Tuning a minibinder against a DUF3168 protein

The target is a DUF3168 domain-containing protein, possibly just one domain of it, and the binder is a 93-residue miniprotein.

Target sequence: MIEAKINDTLKTLCDGRISPLVAEQGTQKPYICYTKVSEVYGDVMSGQSYVTYCFQIDVYAKTLFDAETISKQAYEALKPLKPFNVSNHHDYESDTGLYRATLEFFLLN

Starting binder: GKLKLLAIEKIKGITILIFTNEKGQKVVVNVPPKKGKAKVKLDIYDDDMIVVNIYSPKEYSKEEVKKNLDKIMDAVEKIIESKGKEEVEIKLN

Predicted structure:
């Protein structure tokens, strides 16, 4: 449900190379992986429930510039979902030779 | 608006308070650790959701946040009333 919203939001990026958790081996660059890091259900005495999610969006690309650019595009596309506690960082995976831009955020649903 | 506490959660080292107000908006208050002076910032101000961050130099547990609940609610009401245009100070124990 929330994963479908994330996927639909991001599917216009990277020619639709958007995968939950991990991409299939051989996936062309750049690509995006999204991870639901945690899911916490809230209990309310009034009968209204809610869920707090923590998501991670990883953009893999051959250059840092591409990884950062696509990560910014992902953030802009996600804004209607009202992400909060938003942070990002970047690193380089020497094993694959890819740059990774990581976007982390919370959602309330 | 008057705040009603719904829950206190801790996710990835961030303690989060969730309130509703009289307008029916969800008011989310985050207490993330951040180096430097404690400060209160308005992040989102929207028809159905308000998000406020209380940056604090240490990680606060749910129990510690409960002990400071009155101070937190007061600071949140002030920053919402000014729509984030006035500085709000808070001193958490």
């Amino acid at each position: 449900m929330i994963e479908a919203k994330i996927n639909d939001t991001l599917k216009t990026l990277c020619d639709g190379r958007i995968s939950p958790l991990v991409a299939e081996q051989g996936t062309q660059k750049p690509y995006i992986c999204y991870t639901k890091v945690s899911e916490v259900y809230g209990d309310v005495m009034s009968g209204q429930s809610y869920v707090t999610y923590c998501f991670q969006i990883d953009v893999y690309a051959k250059t840092l510039f591409d990884a950062e650019t696509i990560s910014k595009q992902a953030y802009e596309a996600l804004k209607p979902l009202k992400p909060f506690n938003v942070s990002n960082h970047h690193d380089y995976e020497s094993d694959t030779g890819l740059y990774r831009a990581t976007l982390e955020f919370f959602l309330l649903n | 608006g008057k705040l009603k506490l719904l829950a206190i959660e801790k996710i990835k080292g961030i303690t989060i308070l969730i309130f509703t107000n009289e307008k029916g908006q969800k008011v989310v208050v985050n207490v993330p650790p951040k180096k430097g002076k404690a400060k209160v910032k308005l992040d989102i101000y929207d028809d159905d959701m308000i998000v406020v961050n209380i940056y604090s130099p240490k990680e606060y547990s749910k129990e510690e946040v409960k002990k400071n609940l009155d101070k937190i609610m007061d600071a949140v009401e002030k920053i919402i009333e000014s729509k984030g245009k006035e500085e709000v100070e808070i001193k958490l124990n």

The site spans several target strands, including Val40, Tyr50, Thr52 and Phe106, and the loops from Gly42 to Gln48 and Lys82 to Asn85. All structures and binding outcomes here are computed, and none has been measured. Each round makes a change to the best binder so far, called the parent sequence.

Does I16Q weaken or strengthen the binder's association with the target? Prediction: it weakens it greatly. Ile16, on the binder's second strand, rests against target Phe106, and the glutamine variant cannot be placed reliably on the target. A polar amide is probably a poor partner for that aromatic ring.

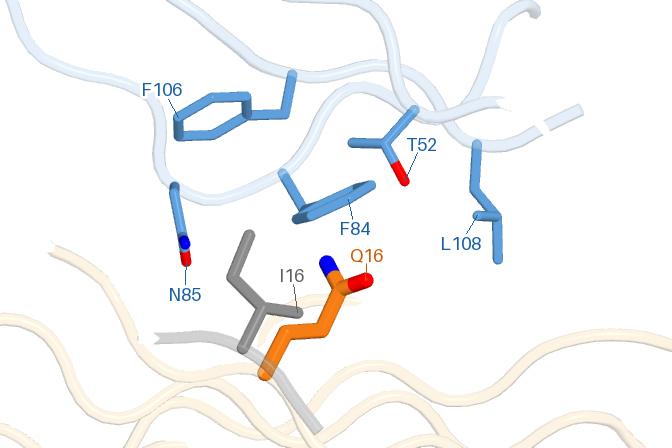
I16Q near target Phe84 and Phe106, with the old side chain gray, the new one orange and target residues blue. Each close-up shows one of several predicted models, with close polar atoms joined by dashes; the discussion ignores those that don't recur across predictions.

Does binding get worse or better with I11V? Prediction: worse, most likely. From the binder's first strand, Ile11 touches target Val40, Thr52 and Phe106. The valine variant yields no trustworthy model of the complex, but being a carbon shorter, valine may underfill this patch.

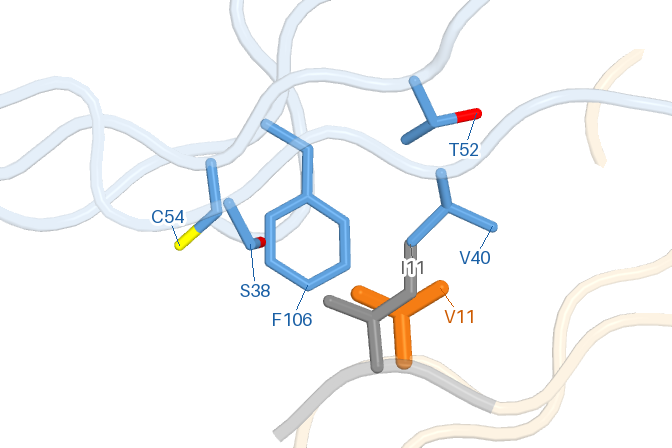
I11V with target Val40, Thr52 and Phe106.

Is binding impaired by I18L? Prediction: no, it's preserved. Ile18, on the binder's second strand, lies against target Tyr50. Leucine keeps that contact and also reaches target Leu108. Either hydrophobic shape seems to serve, and the parent sequence keeps isoleucine.

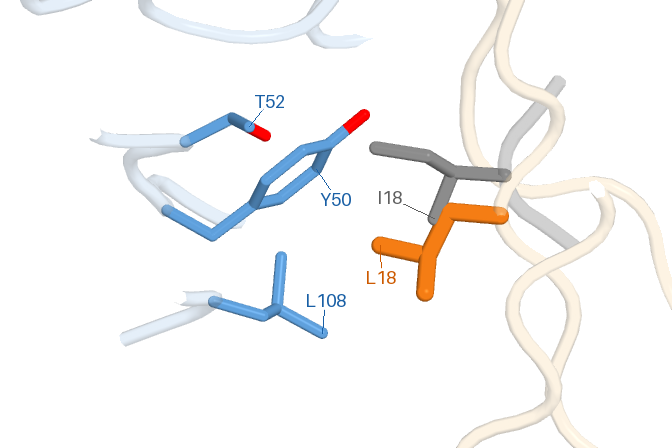
I18L with target Tyr50, Thr52 and Leu108.

Is N30E expected to strengthen or weaken binding? Prediction: to weaken it, by a wide margin. Asn30, on the binder's third strand, nestles against target Phe84 and Asn85 and hydrogen-bonds to the latter. With glutamate, the binder's placement is uncertain. The longer, charged side chain cannot donate a hydrogen bond, which may suit this spot badly.

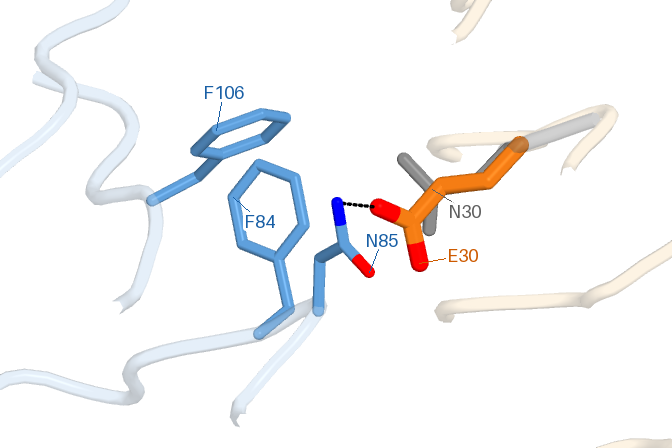
N30E with target Phe84, Asn85 and Phe106.

Is I44L harmful or helpful? Prediction: harmful, apparently. Ile44, on the binder's fourth strand, leans on target Lys82, and the leucine variant has no dependable bound model. The two side chains are the same size, so shape may matter, or isoleucine's greater preference for strands.

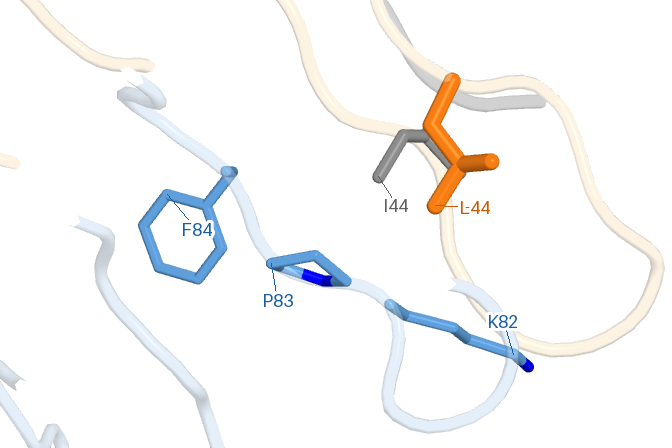
I44L with target Lys82, Pro83 and Phe84.

With I44R, does the binder become less sticky toward the target? Prediction: yes, much less sticky. Isoleucine's contact with target Lys82 again gives way to an uncertain complex. Arginine would put a long, positive side chain near that lysine, so repulsion or crowding is plausible. The starting binder remains the parent sequence.

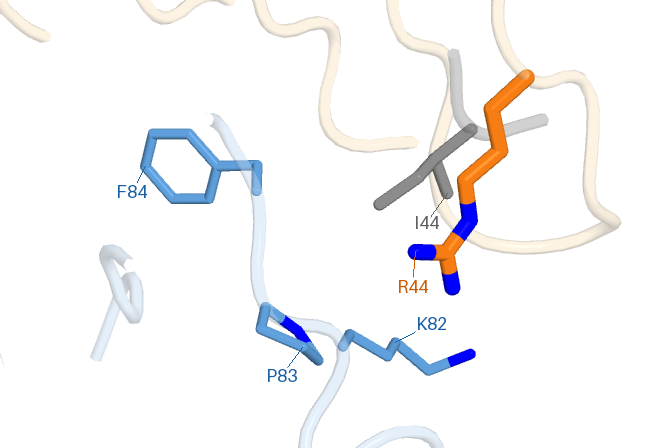
I44R with target Lys82, Pro83 and Phe84.

Does K12H weaken or strengthen the association? Prediction: it does neither. Lys12, in the loop after the binder's first strand, touches target Cys54. Histidine keeps that contact, meets target Phe106 and hydrogen-bonds to target Ser38, while binder Glu9 loses its bond to target Thr52. Gains and losses may cancel, and lysine stays.

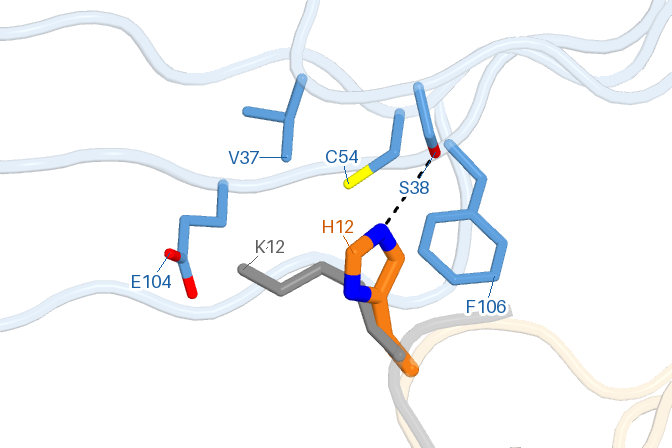
K12H with target Ser38, Cys54 and Phe106.

Does binding get worse or better with L6I? Prediction: most likely neither. Leu6, on the binder's first strand, sits against target Val44, whereas isoleucine only grazes the surrounding loop and target Tyr50. That packing seems to count for little, and the change is not kept.

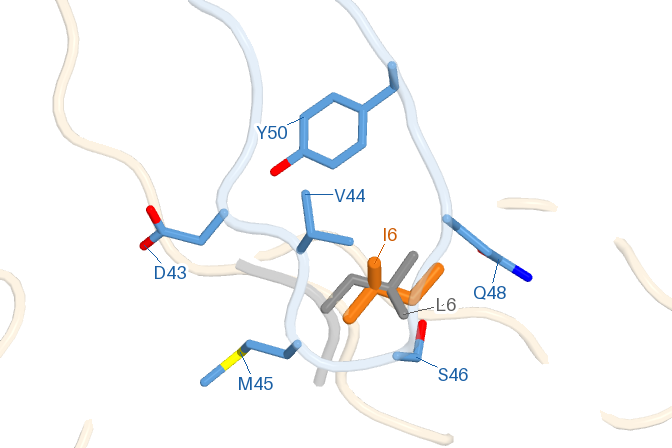
L6I with target Val44, Met45, Ser46 and Tyr50.

Is binding impaired by P32K? Prediction: not at all; it's enhanced. Pro32, on the binder's third strand, has no lasting contact with the target. Lysine hydrogen-bonds to target Asn85, and binder Lys12 now touches target Phe106. A flexible donor plausibly reaches a partner that proline cannot, though removing proline may also relax the strand. P32K joins the parent sequence.

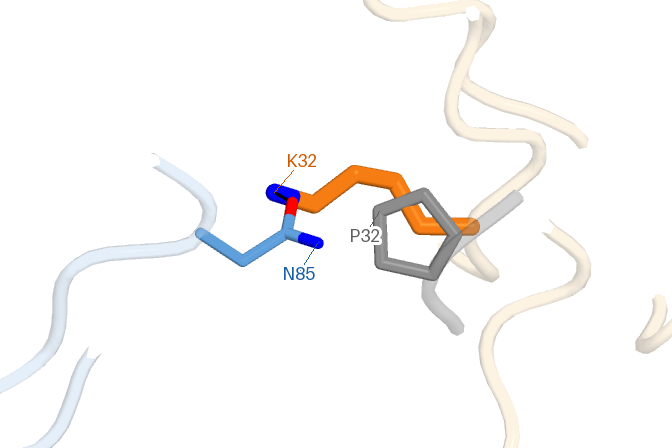
P32K with target Asn85.

On this new parent sequence, is L6I expected to strengthen or weaken binding? Prediction: neither; it stays about the same. Binder Leu6 now lies against target Tyr50. Isoleucine does too, and adds a backbone hydrogen bond with target Met45, while binder Lys62 forms a salt bridge with target Asp43. The contacts do not explain the lack of gain, and leucine stays.

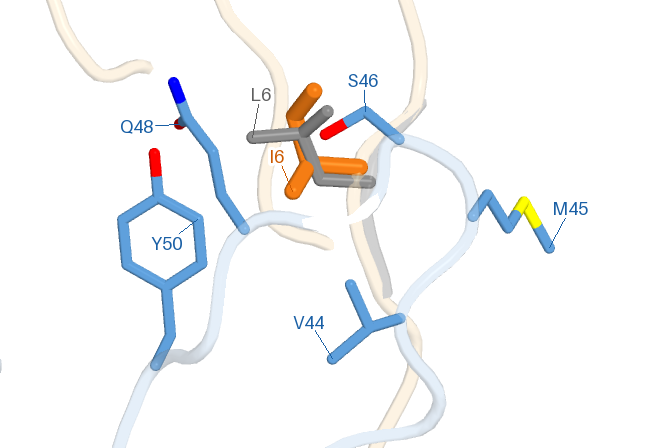
L6I with target Met45, Ser46 and Tyr50.

Is E9T harmful or helpful? Prediction: neither, apparently. Glu9, on the binder's first strand, touches target Val40 and hydrogen-bonds to target Thr52, both of which the shorter threonine merely brushes. Binder Leu6 and Ile8 gain backbone bonds with target Met45 and Asp43, but some packing against target Asn85 and Lys82 is lost. It looks like an even trade and is not carried forward.

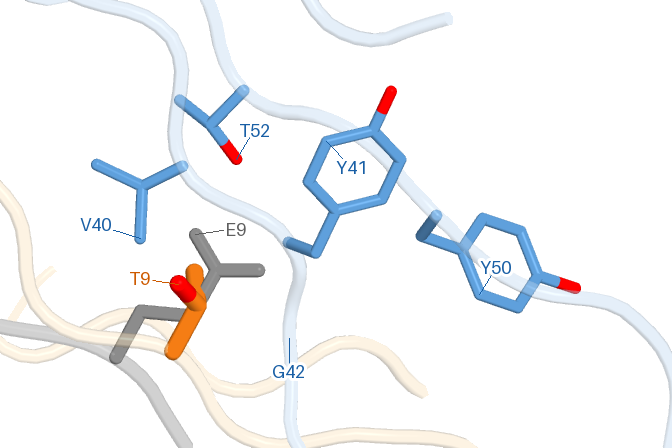
E9T with target Val40, Gly42 and Thr52.

With E9M, does the binder become less sticky? Prediction: no, it becomes stickier. Methionine gives up glutamate's contact with target Val40 and its hydrogen bond, and settles against target Gly42 and Thr52. Binder Leu5 meets target Met45, and binder Leu6 forms backbone bonds with target Met45 and Ser46. Binder Lys12 loses a salt bridge with target Glu104, and binder Ile14 leaves target Asn85. Since threonine also removes the charge and gains backbone bonds, methionine's long nonpolar reach is the likelier advantage. E9M is kept.

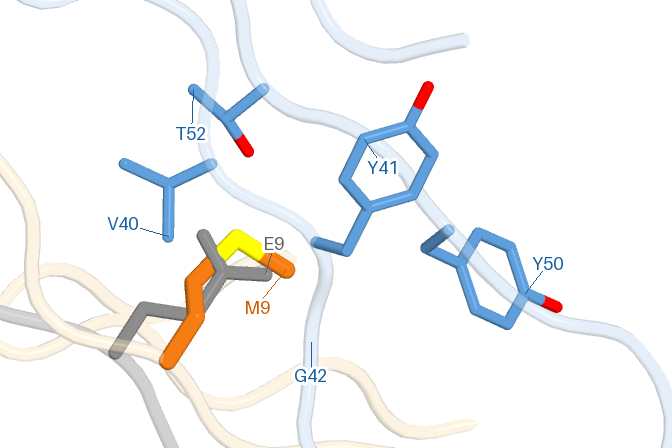
E9M with target Val40, Gly42 and Thr52.

Does L6E weaken or strengthen the association? Prediction: it strengthens it. Glutamate retains leucine's backbone bonds and its packing against target Tyr50, and adds a hydrogen bond to that tyrosine. Binder Leu5 gains a hydrogen bond with target Ser46, and binder Lys66 reaches target Met45. A carboxylate can accept a bond from the tyrosine hydroxyl, which neither leucine nor isoleucine can, and that may account for the gain. L6E enters the parent sequence.

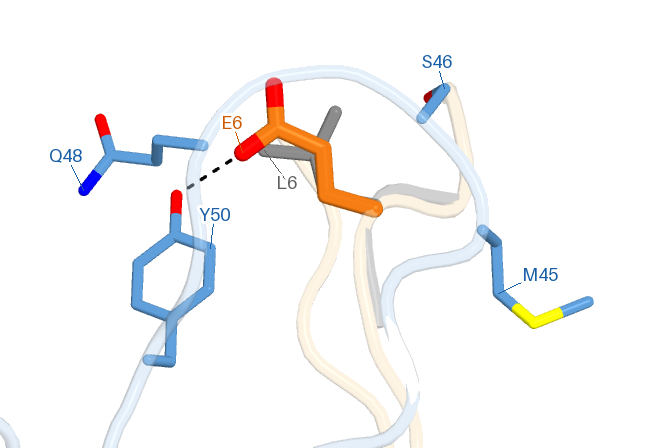
L6E with target Met45, Ser46 and Tyr50.

Does binding get worse or better with K66L? Prediction: most likely neither. Lys66, on the binder's first helix, touches target Met45. Leucine makes no consistent contact, while binder Ile14 returns to target Asn85. The helix contact appears dispensable, and lysine stays.

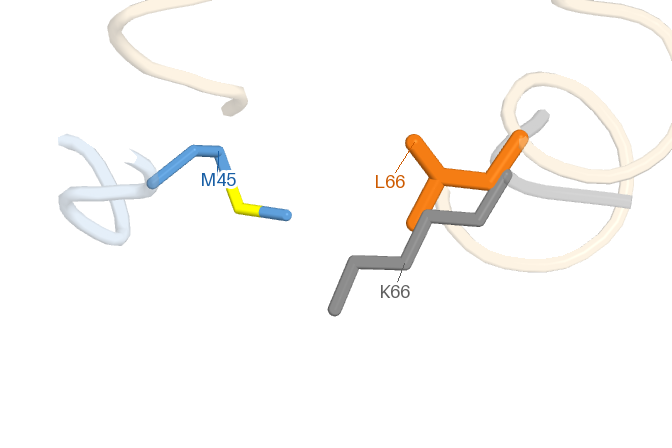
K66L with target Met45.

Is binding impaired by A7S? Prediction: no, it's enhanced. Ala7, on the binder's first strand, rests on target Tyr50. Serine holds that contact and hydrogen-bonds to the backbone of target Asp43, while binder Glu6 closes in on target Ser46. The hydroxyl probably helps secure the loop while adding little bulk. A7S is carried forward.

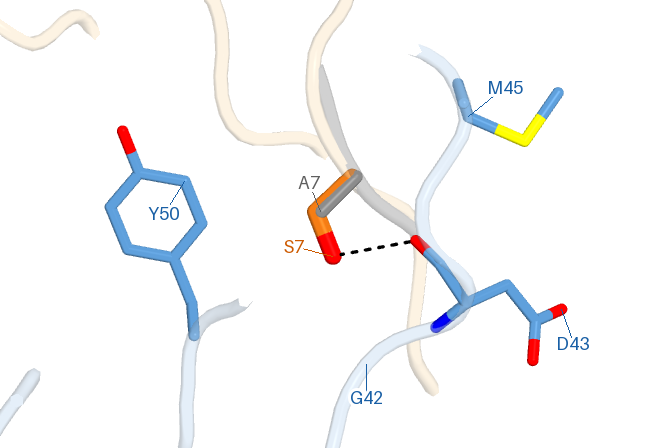
A7S with target Asp43, Met45 and Tyr50.

Is I44S expected to strengthen or weaken binding? Prediction: neither; it stays about the same. By now binder Ile44 only skims target Lys82, Pro83 and Phe84, and serine has no regular contact. Target Phe84 gains binder Ile16 as a neighbor and loses binder Met49. A small side chain may fit where leucine and arginine do not, although those were tried on an earlier parent sequence. Isoleucine stays.

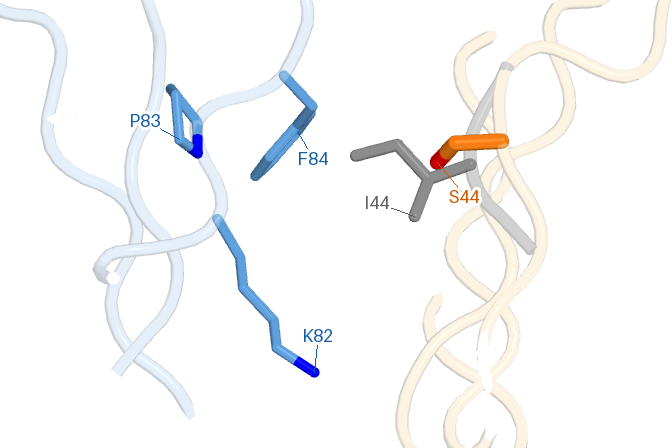
I44S with target Lys82, Pro83 and Phe84.

The best design overall is L6E+A7S+E9M+P32K. It is predicted to bind far better than the starting binder, and its interface is modelled with confidence.

Final binder: GKLKLESIMKIKGITILIFTNEKGQKVVVNVKPKKGKAKVKLDIYDDDMIVVNIYSPKEYSKEEVKKNLDKIMDAVEKIIESKGKEEVEIKLN

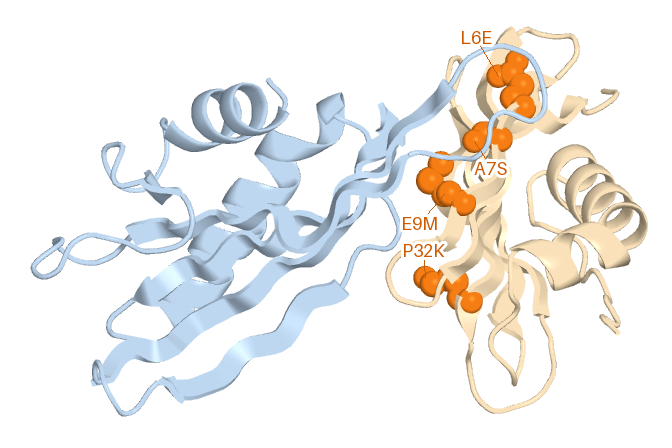
The final complex, with the target pale blue, the binder pale orange and side chains that differ from the start as orange spheres.

So what does this target want? The predictions favor a hydrophobic center, with isoleucine at binder positions 11 and 16 against target Phe106, and isoleucine or leucine at 18 against target Tyr50. Binder Val28, Met49 and Val51 cover target Phe84, and binder Asp46 and Asp48 pair with target Lys82, though none of these was varied.

Along the binder's first strand, the predictions favor backbone pairing with the target's Asp43 to Ser46 loop, supported by glutamate at 6 for target Tyr50, serine at 7 for the loop backbone and a long nonpolar methionine at 9 over target Gly42 and Thr52. At target Asn85, they favor hydrogen bonds from binder Asn30 and Lys32. Binder positions 12 and 66 tolerate the alternatives tried. The predictions argue against shrinking binder Ile11, making Ile16 polar, putting glutamate at 30, or placing leucine or especially arginine at 44.